# Minibinder mutations against a bacterial DUF4125 family protein

The target was a DUF4125 family protein from bacteria.

Target sequence: MDRKQLLEKIIAREAAMFIAVKASEPADCQEMLKTFYLMREMSHSVLAADTLTSYLQDLETAAAAGRNLMTEKYARMENLIPSLNENELIYKIVDIEREWLSEVHKKYPLTIAVEGGFTTYAVCELETYSDATLNLYYRDIFLAATQKRNLVEERYQYLYGNLGFKDLEEVEALAQKRAAVKE

Starting binder sequence: SEEALARSHRFARAFDRLARAGRGEEIPLDEAMAVFALFIDGRVDLSDPEAFDFLLALTNFLVYSPAPAKQIVYRTDRPGEIERIRDALLGR

All structures and binding changes described here were computed predictions, not experimental measurements.

## Design 1: M33Q and A88R

With M33Q and A88R, predicted affinity was higher than for the starting binder. In helix 2, Q33 kept methionine's contacts with target F18, M32 and T35 but lost target F36. In helix 5, where alanine had no steady partner, R88 formed a salt bridge with target E72, although it also lay against the like-charged target R67. Neither mutation could be credited alone, and both were carried forward in the parent sequence.

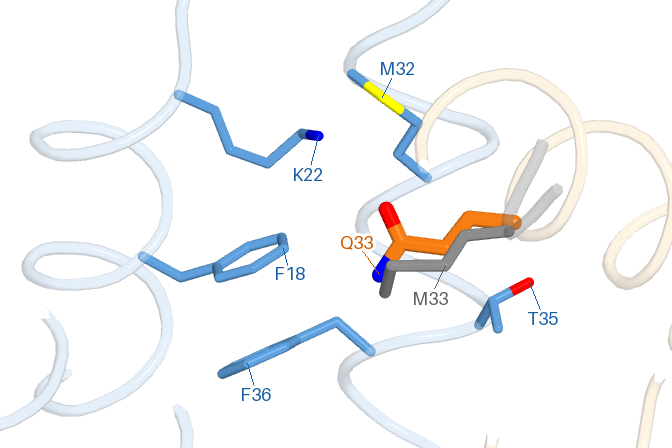
Binder M33Q near target F18, M32, T35 and F36, with the old side chain gray, the new one orange and target residues blue. These views use one predicted model apiece and draw its polar contacts as dashes; the text follows the consensus of the predictions, so the two can differ.

## Design 2: V63Q and Y64F

V63Q with Y64F left predicted affinity about the same, so the parent sequence was kept. In the loop after helix 3, Q63 lost valine's contact with target M39. Lacking a hydroxyl, F64 gave up the hydrogen bond to target R155, and it traded target Y121, V152 and Y156 for L101 and E115 while staying against F118. The new contacts may have offset the losses.

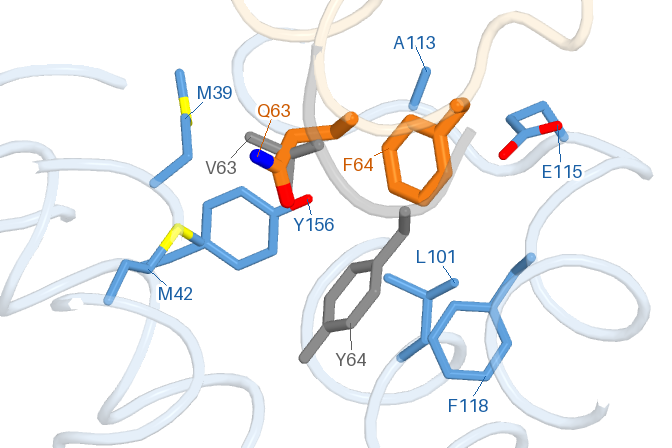
Binder V63Q and Y64F near target M42, L101, E115, F118 and Y156, with the old binder laid onto the new pose.

## Design 3: D41L, V63T and R88Q

The design carrying D41L, V63T and R88Q was predicted to bind about as well as the parent sequence and was not kept. T63, similar in shape to valine, retained target M39, M42 and Y156 and added a hydrogen bond to that tyrosine. L41 and Q88 gave up salt bridges to target K34 and E72, respectively. Either those bridges contributed little or the new bond compensated.

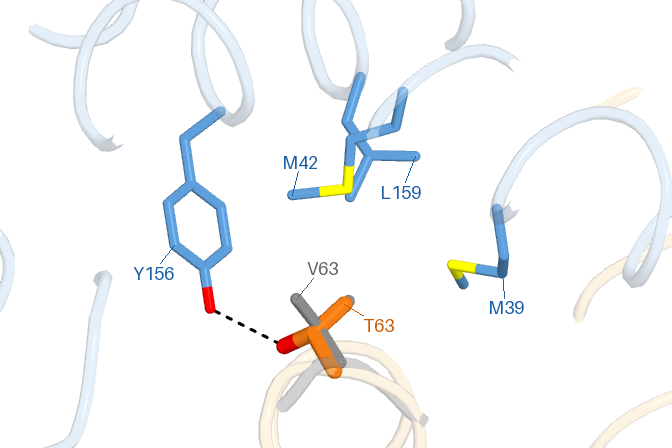
Binder V63T beside target M39, M42, Y156 and L159.

## Design 4: F52V and A69V

F52V and A69V lowered predicted affinity and were discarded. In helix 3, F52 had touched target F165, V171, L174, A175 and R178, whereas the smaller valine reached only L174 and R178. In helix 4, V69 exchanged alanine's contacts with target Y74 and M77 for target E78. Removing an aromatic ring from a largely hydrophobic patch was a plausible cause, though A69V may have contributed.

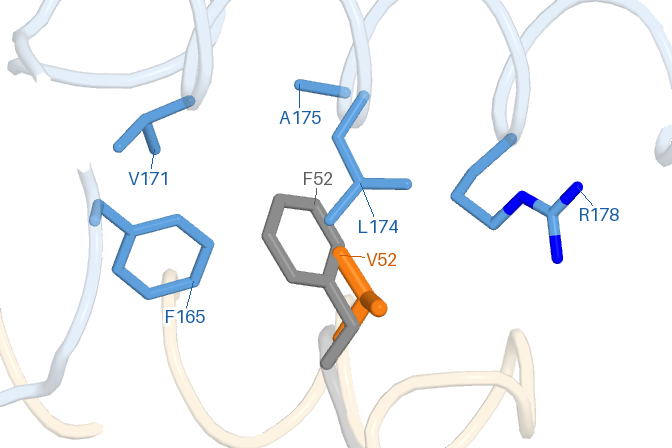
Binder F52V among target F165, V171, L174, A175 and R178.

## Design 5: V63A, R78N and R88E

Predicted affinity was essentially unchanged by V63A, R78N and R88E, and the parent sequence stayed. A63 kept target Y156 but lost M39 and M42. N78 lost arginine's hydrogen bonds to the backbone of target A20 and V21, and E88 had no steady partner. Binder T59 gained a hydrogen bond to target Y160, but the contacts did not readily explain why so many losses were tolerated.

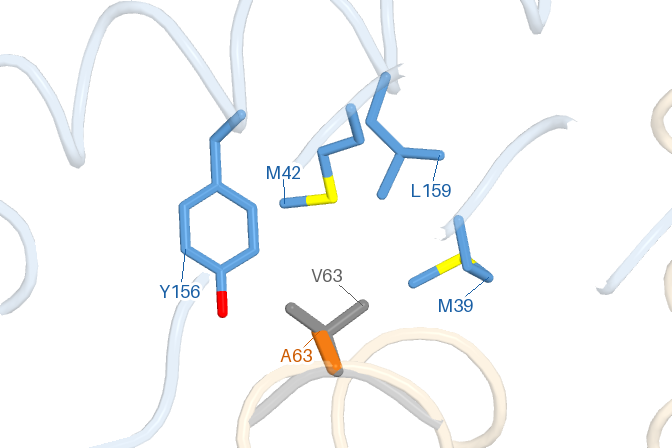
Binder V63A near target M39, M42, Y156 and L159.

## Design 6: D41F, T59V and V73I

Together, D41F, T59V and V73I made no clear difference to predicted affinity and were not retained. F41 stayed against target K34 without the salt bridge. V59 added target L159 to threonine's contact with target Y160, and I73 reached target A75 as well as Y74, E78 and L80. Binder F36 meanwhile lost target L159, so some hydrophobic contact may simply have been redistributed.

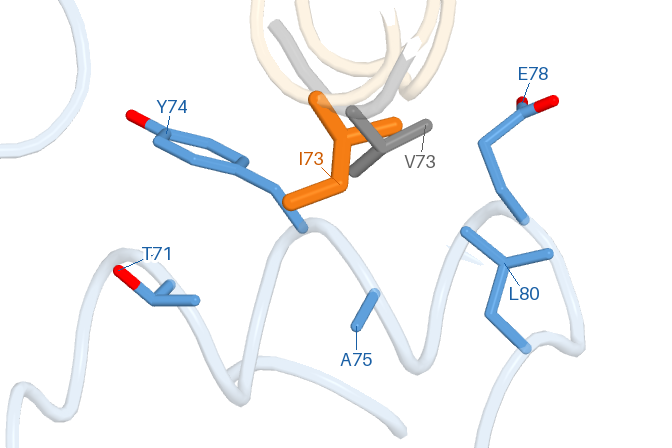
Binder V73I beside target Y74, A75, E78 and L80.

## Design 7: F36T, I85Y and R86I

F36T, I85Y and R86I gave a predicted affinity similar to that of the parent sequence, which was kept. In helix 2, the smaller T36 retained target T35 but lost M39, L159 and L163. In helix 5, Y85 gained hydrogen bonds to target E72 and the N68 backbone, while I86 replaced a hydrogen bond to the target L80 backbone with nonpolar contacts to L80 and I81. Gains on one helix may have masked losses on the other.

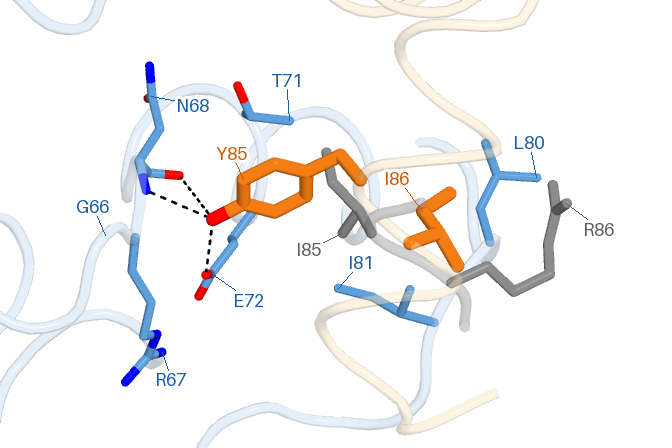
Binder I85Y and R86I near target N68, E72, L80 and I81, with the old binder laid onto the new pose.

## Design 8: S8V, Q33M and T76L

With S8V, Q33M and T76L, the binder was predicted to bind better, and this design became the parent sequence. The restored M33 regained target F36, placing a flexible nonpolar chain among phenylalanine and methionine neighbors. In helix 4, L76 reached target V21 and T71, where threonine had made no steady contact. V8, like serine, stayed off the interface. Added hydrophobic packing at binder positions 33 and 76 probably helped, but their shares were unresolved.

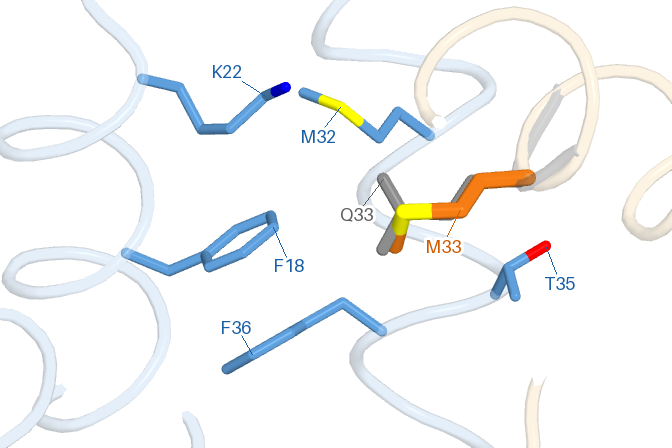
Binder Q33M among target F18, M32, T35 and F36.

## Design 9: P49E and L55M

P49E and L55M produced little change in predicted affinity and were set aside. Both lay in helix 3. E49 added a salt bridge to target R178, which proline had already touched, while M55 kept target F165 but lost leucine's contact with target L163. The extra charge pair may have added little, or been cancelled by looser packing.

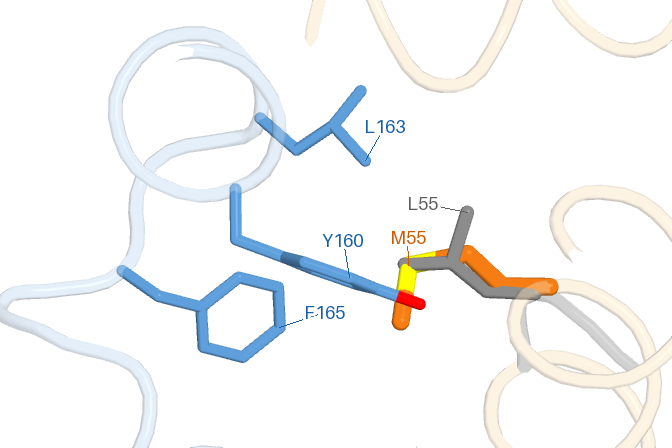
Binder L55M beside target Y160, L163 and F165.

## Design 10: P49A, L56V and D77L

Predicted affinity was far lower with P49A, L56V and D77L, and none was kept. A49 still touched target R178. The shorter V56 held target T111 but lost Y160, and L77 met target T71 from a previously unengaged loop position. Helix 2 also lost contacts, including that of binder F36 with target L159. Replacing the proline or the loop aspartate might have disturbed the binder's shape, but the contacts alone did not explain so large a drop.

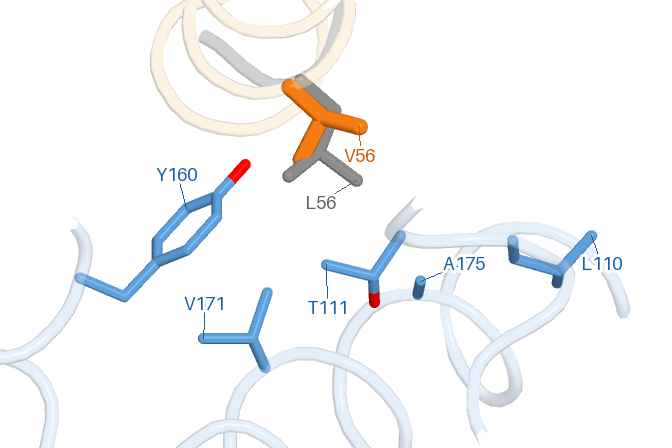
Binder L56V near target T111, Y160, V171 and A175.

## Design 11: L56R and L89M

L56R with L89M was predicted to bind much like the parent sequence, which remained in place. R56 left target T111 and Y160, lay along V171 and A175, and hydrogen-bonded to the target L110 backbone. Arginine's long aliphatic stem and polar tip apparently offered a comparable alternative to leucine. M89 preserved the nonpolar contacts with target I81, P82 and L84.

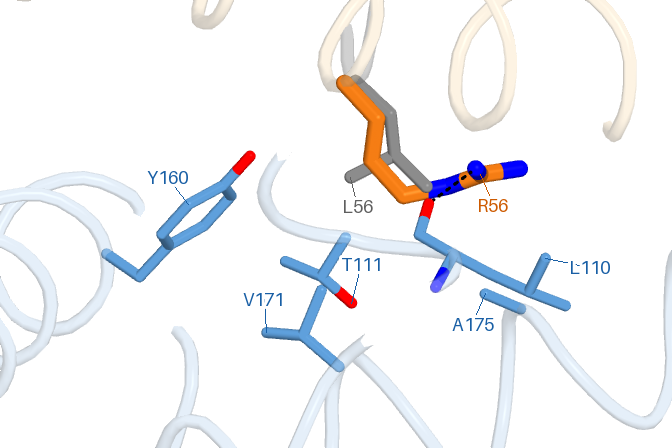
Binder L56R among target L110, T111, Y160, V171 and A175.

## Design 12: L62M, R78Y and R88A

After L62M, R78Y and R88A, predicted affinity stayed about level, and the mutations were dropped. M62 touched target M39 as leucine had, and Y78 lost only a marginal contact with target A20. A88 removed both the salt bridge to target E72 and the proximity to target R67. Attraction and repulsion may have nearly cancelled for arginine, consistent with the designs carrying glutamine or glutamate there.

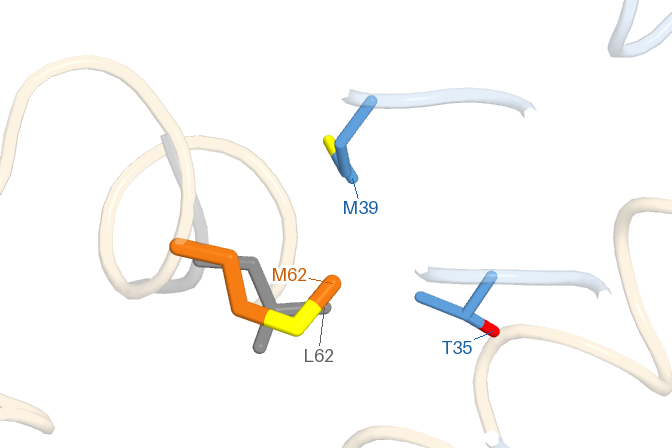
Binder L62M beside target T35 and M39.

## Design 13: R7E and T59I

The pair R7E and T59I had no appreciable effect on predicted affinity and was not carried forward. Charge reversal in helix 1 removed a salt bridge to target E31. I59 touched target L159 in addition to Y160, but binder F36 lost L159, as in the design with T59V. The two binder positions may have competed for one hydrophobic surface.

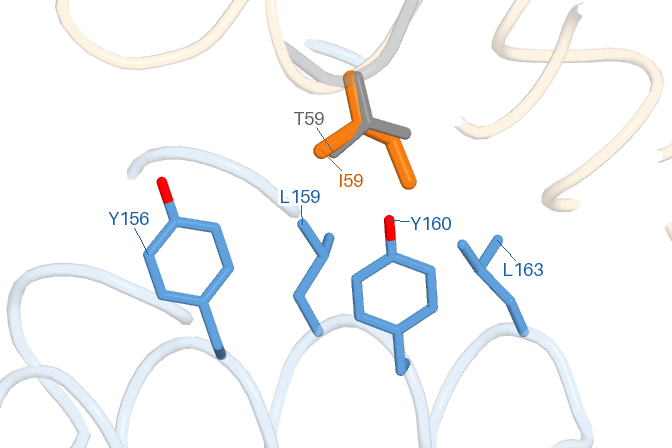
Binder T59I near target Y156, L159, Y160 and L163.

## Design 14: L56V, V73N and R75W

With L56V, V73N and R75W, predicted affinity roughly matched that of the parent sequence, which was retained. V56 again lost target Y160. N73 lost target E78 but hydrogen-bonded to the backbone of target Y74 and A75. W75 replaced a positive charge near target K22 with a ring against target V21 and M32. Unless these gains hid a large penalty, L56V alone was unlikely to explain design 10.

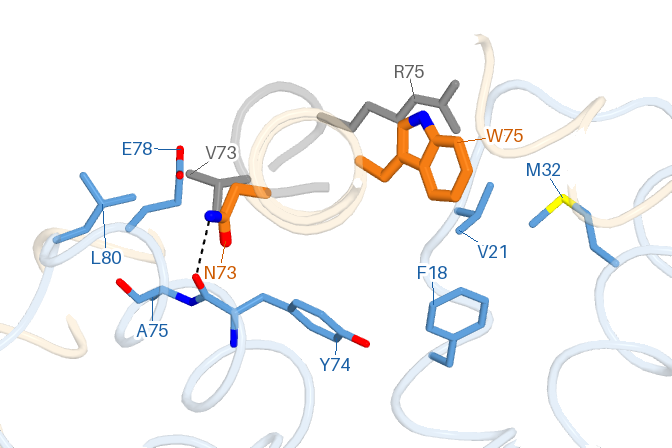
Binder V73N and R75W near target V21, M32, Y74, A75 and L80.

## Design 15: N60H and Y64F

N60H and Y64F were about neutral for predicted affinity and were not adopted. H60 exchanged asparagine's hydrogen bonds to the backbone of target T111 and A113 for one to target E115. F64 kept tyrosine's contacts with target F118, Y121 and Y156. As in design 2, the hydroxyl seemed dispensable when the aromatic ring remained.

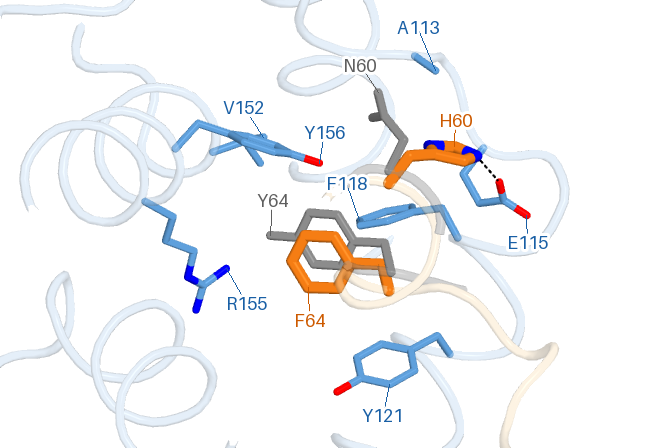
Binder N60H and Y64F among target A113, E115, F118, Y121 and Y156.

## Design 16: K70Q, D77N and E81D

Predicted affinity held roughly steady with K70Q, D77N and E81D, so the parent sequence was unchanged. Q70 rested against target E78 as lysine had. N77 only grazed target V21, and D81 lost a faint contact with target T71. These polar exchanges altered little at the interface, which probably explained the result.

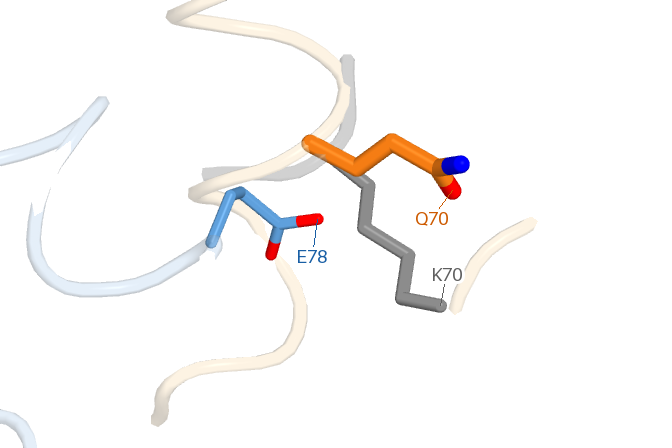
Binder K70Q beside target E78.

## Design 17: A14E and P66T

A14E and P66T raised predicted affinity, and both were kept. Binder position 14 had no steady target contact before or after. In the loop preceding helix 4, P66 had touched only target G117, whereas T66 also reached M77, T120 and Y121. Binder K70 gained a salt bridge to target E78, and binder I72 and L76 met target F18. Releasing proline's backbone constraint may have let the loop and helix settle closer, although an indirect effect of A14E was not excluded.

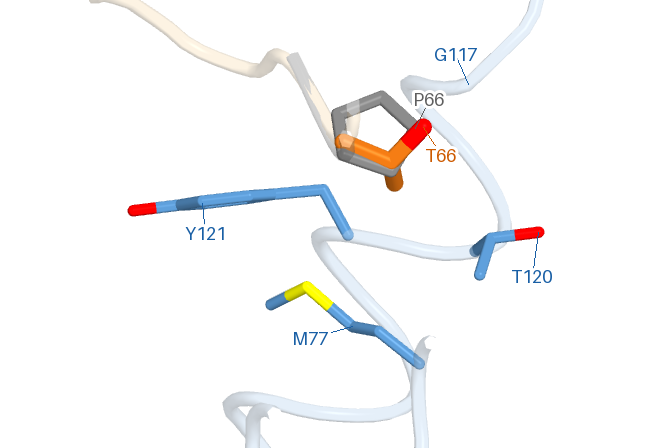
Binder P66T among target M77, G117, T120 and Y121.

## The resulting binder: S8V, A14E, P66T, T76L and A88R

Design 17 was the best overall. It was predicted to bind far better than the starting binder, and its interface was modelled with confidence.

Final binder sequence: SEEALARVHRFAREFDRLARAGRGEEIPLDEAMAVFALFIDGRVDLSDPEAFDFLLALTNFLVYSTAPAKQIVYRLDRPGEIERIRDRLLGR

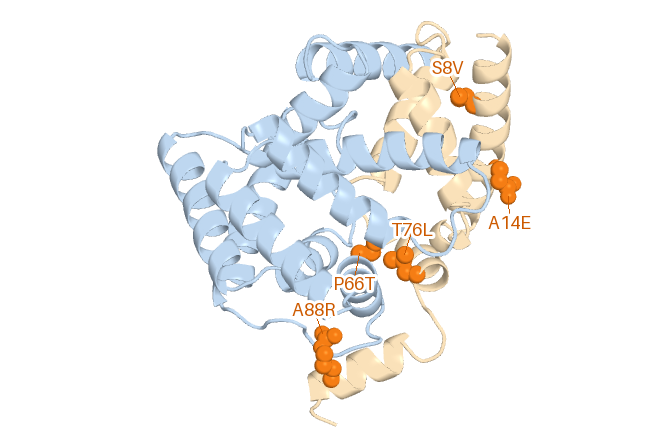
The whole final complex, with the target pale blue, the binder pale orange and side chains that differ from the start as orange spheres.

The predictions favored a broad, mostly hydrophobic interface. In helix 2, nonpolar M33 lay against target F18 and M32, and aromatic binder F36 against target M39, L159 and L163. Helix 3 offered a large ring, F52, to the patch around target F165 and V171. The following loop suited an aromatic residue at 64, near target F118, and threonine at 66. Binder L76 and L89 extended the nonpolar surface toward target F18 and I81, respectively, with methionine also tolerated at 89.

Binder positions 59, 63 and 88 accepted varied side chains, and designs lacking the salt bridges from binder positions 7, 41 or 88 kept similar predicted affinity. The combinations to avoid were F52V with A69V and, especially, P49A with L56V and D77L. Because every mutation came with others, these preferences remained inferences, but the predictions favored keeping bulk at binder position 52 and extending packing at 66 and 76.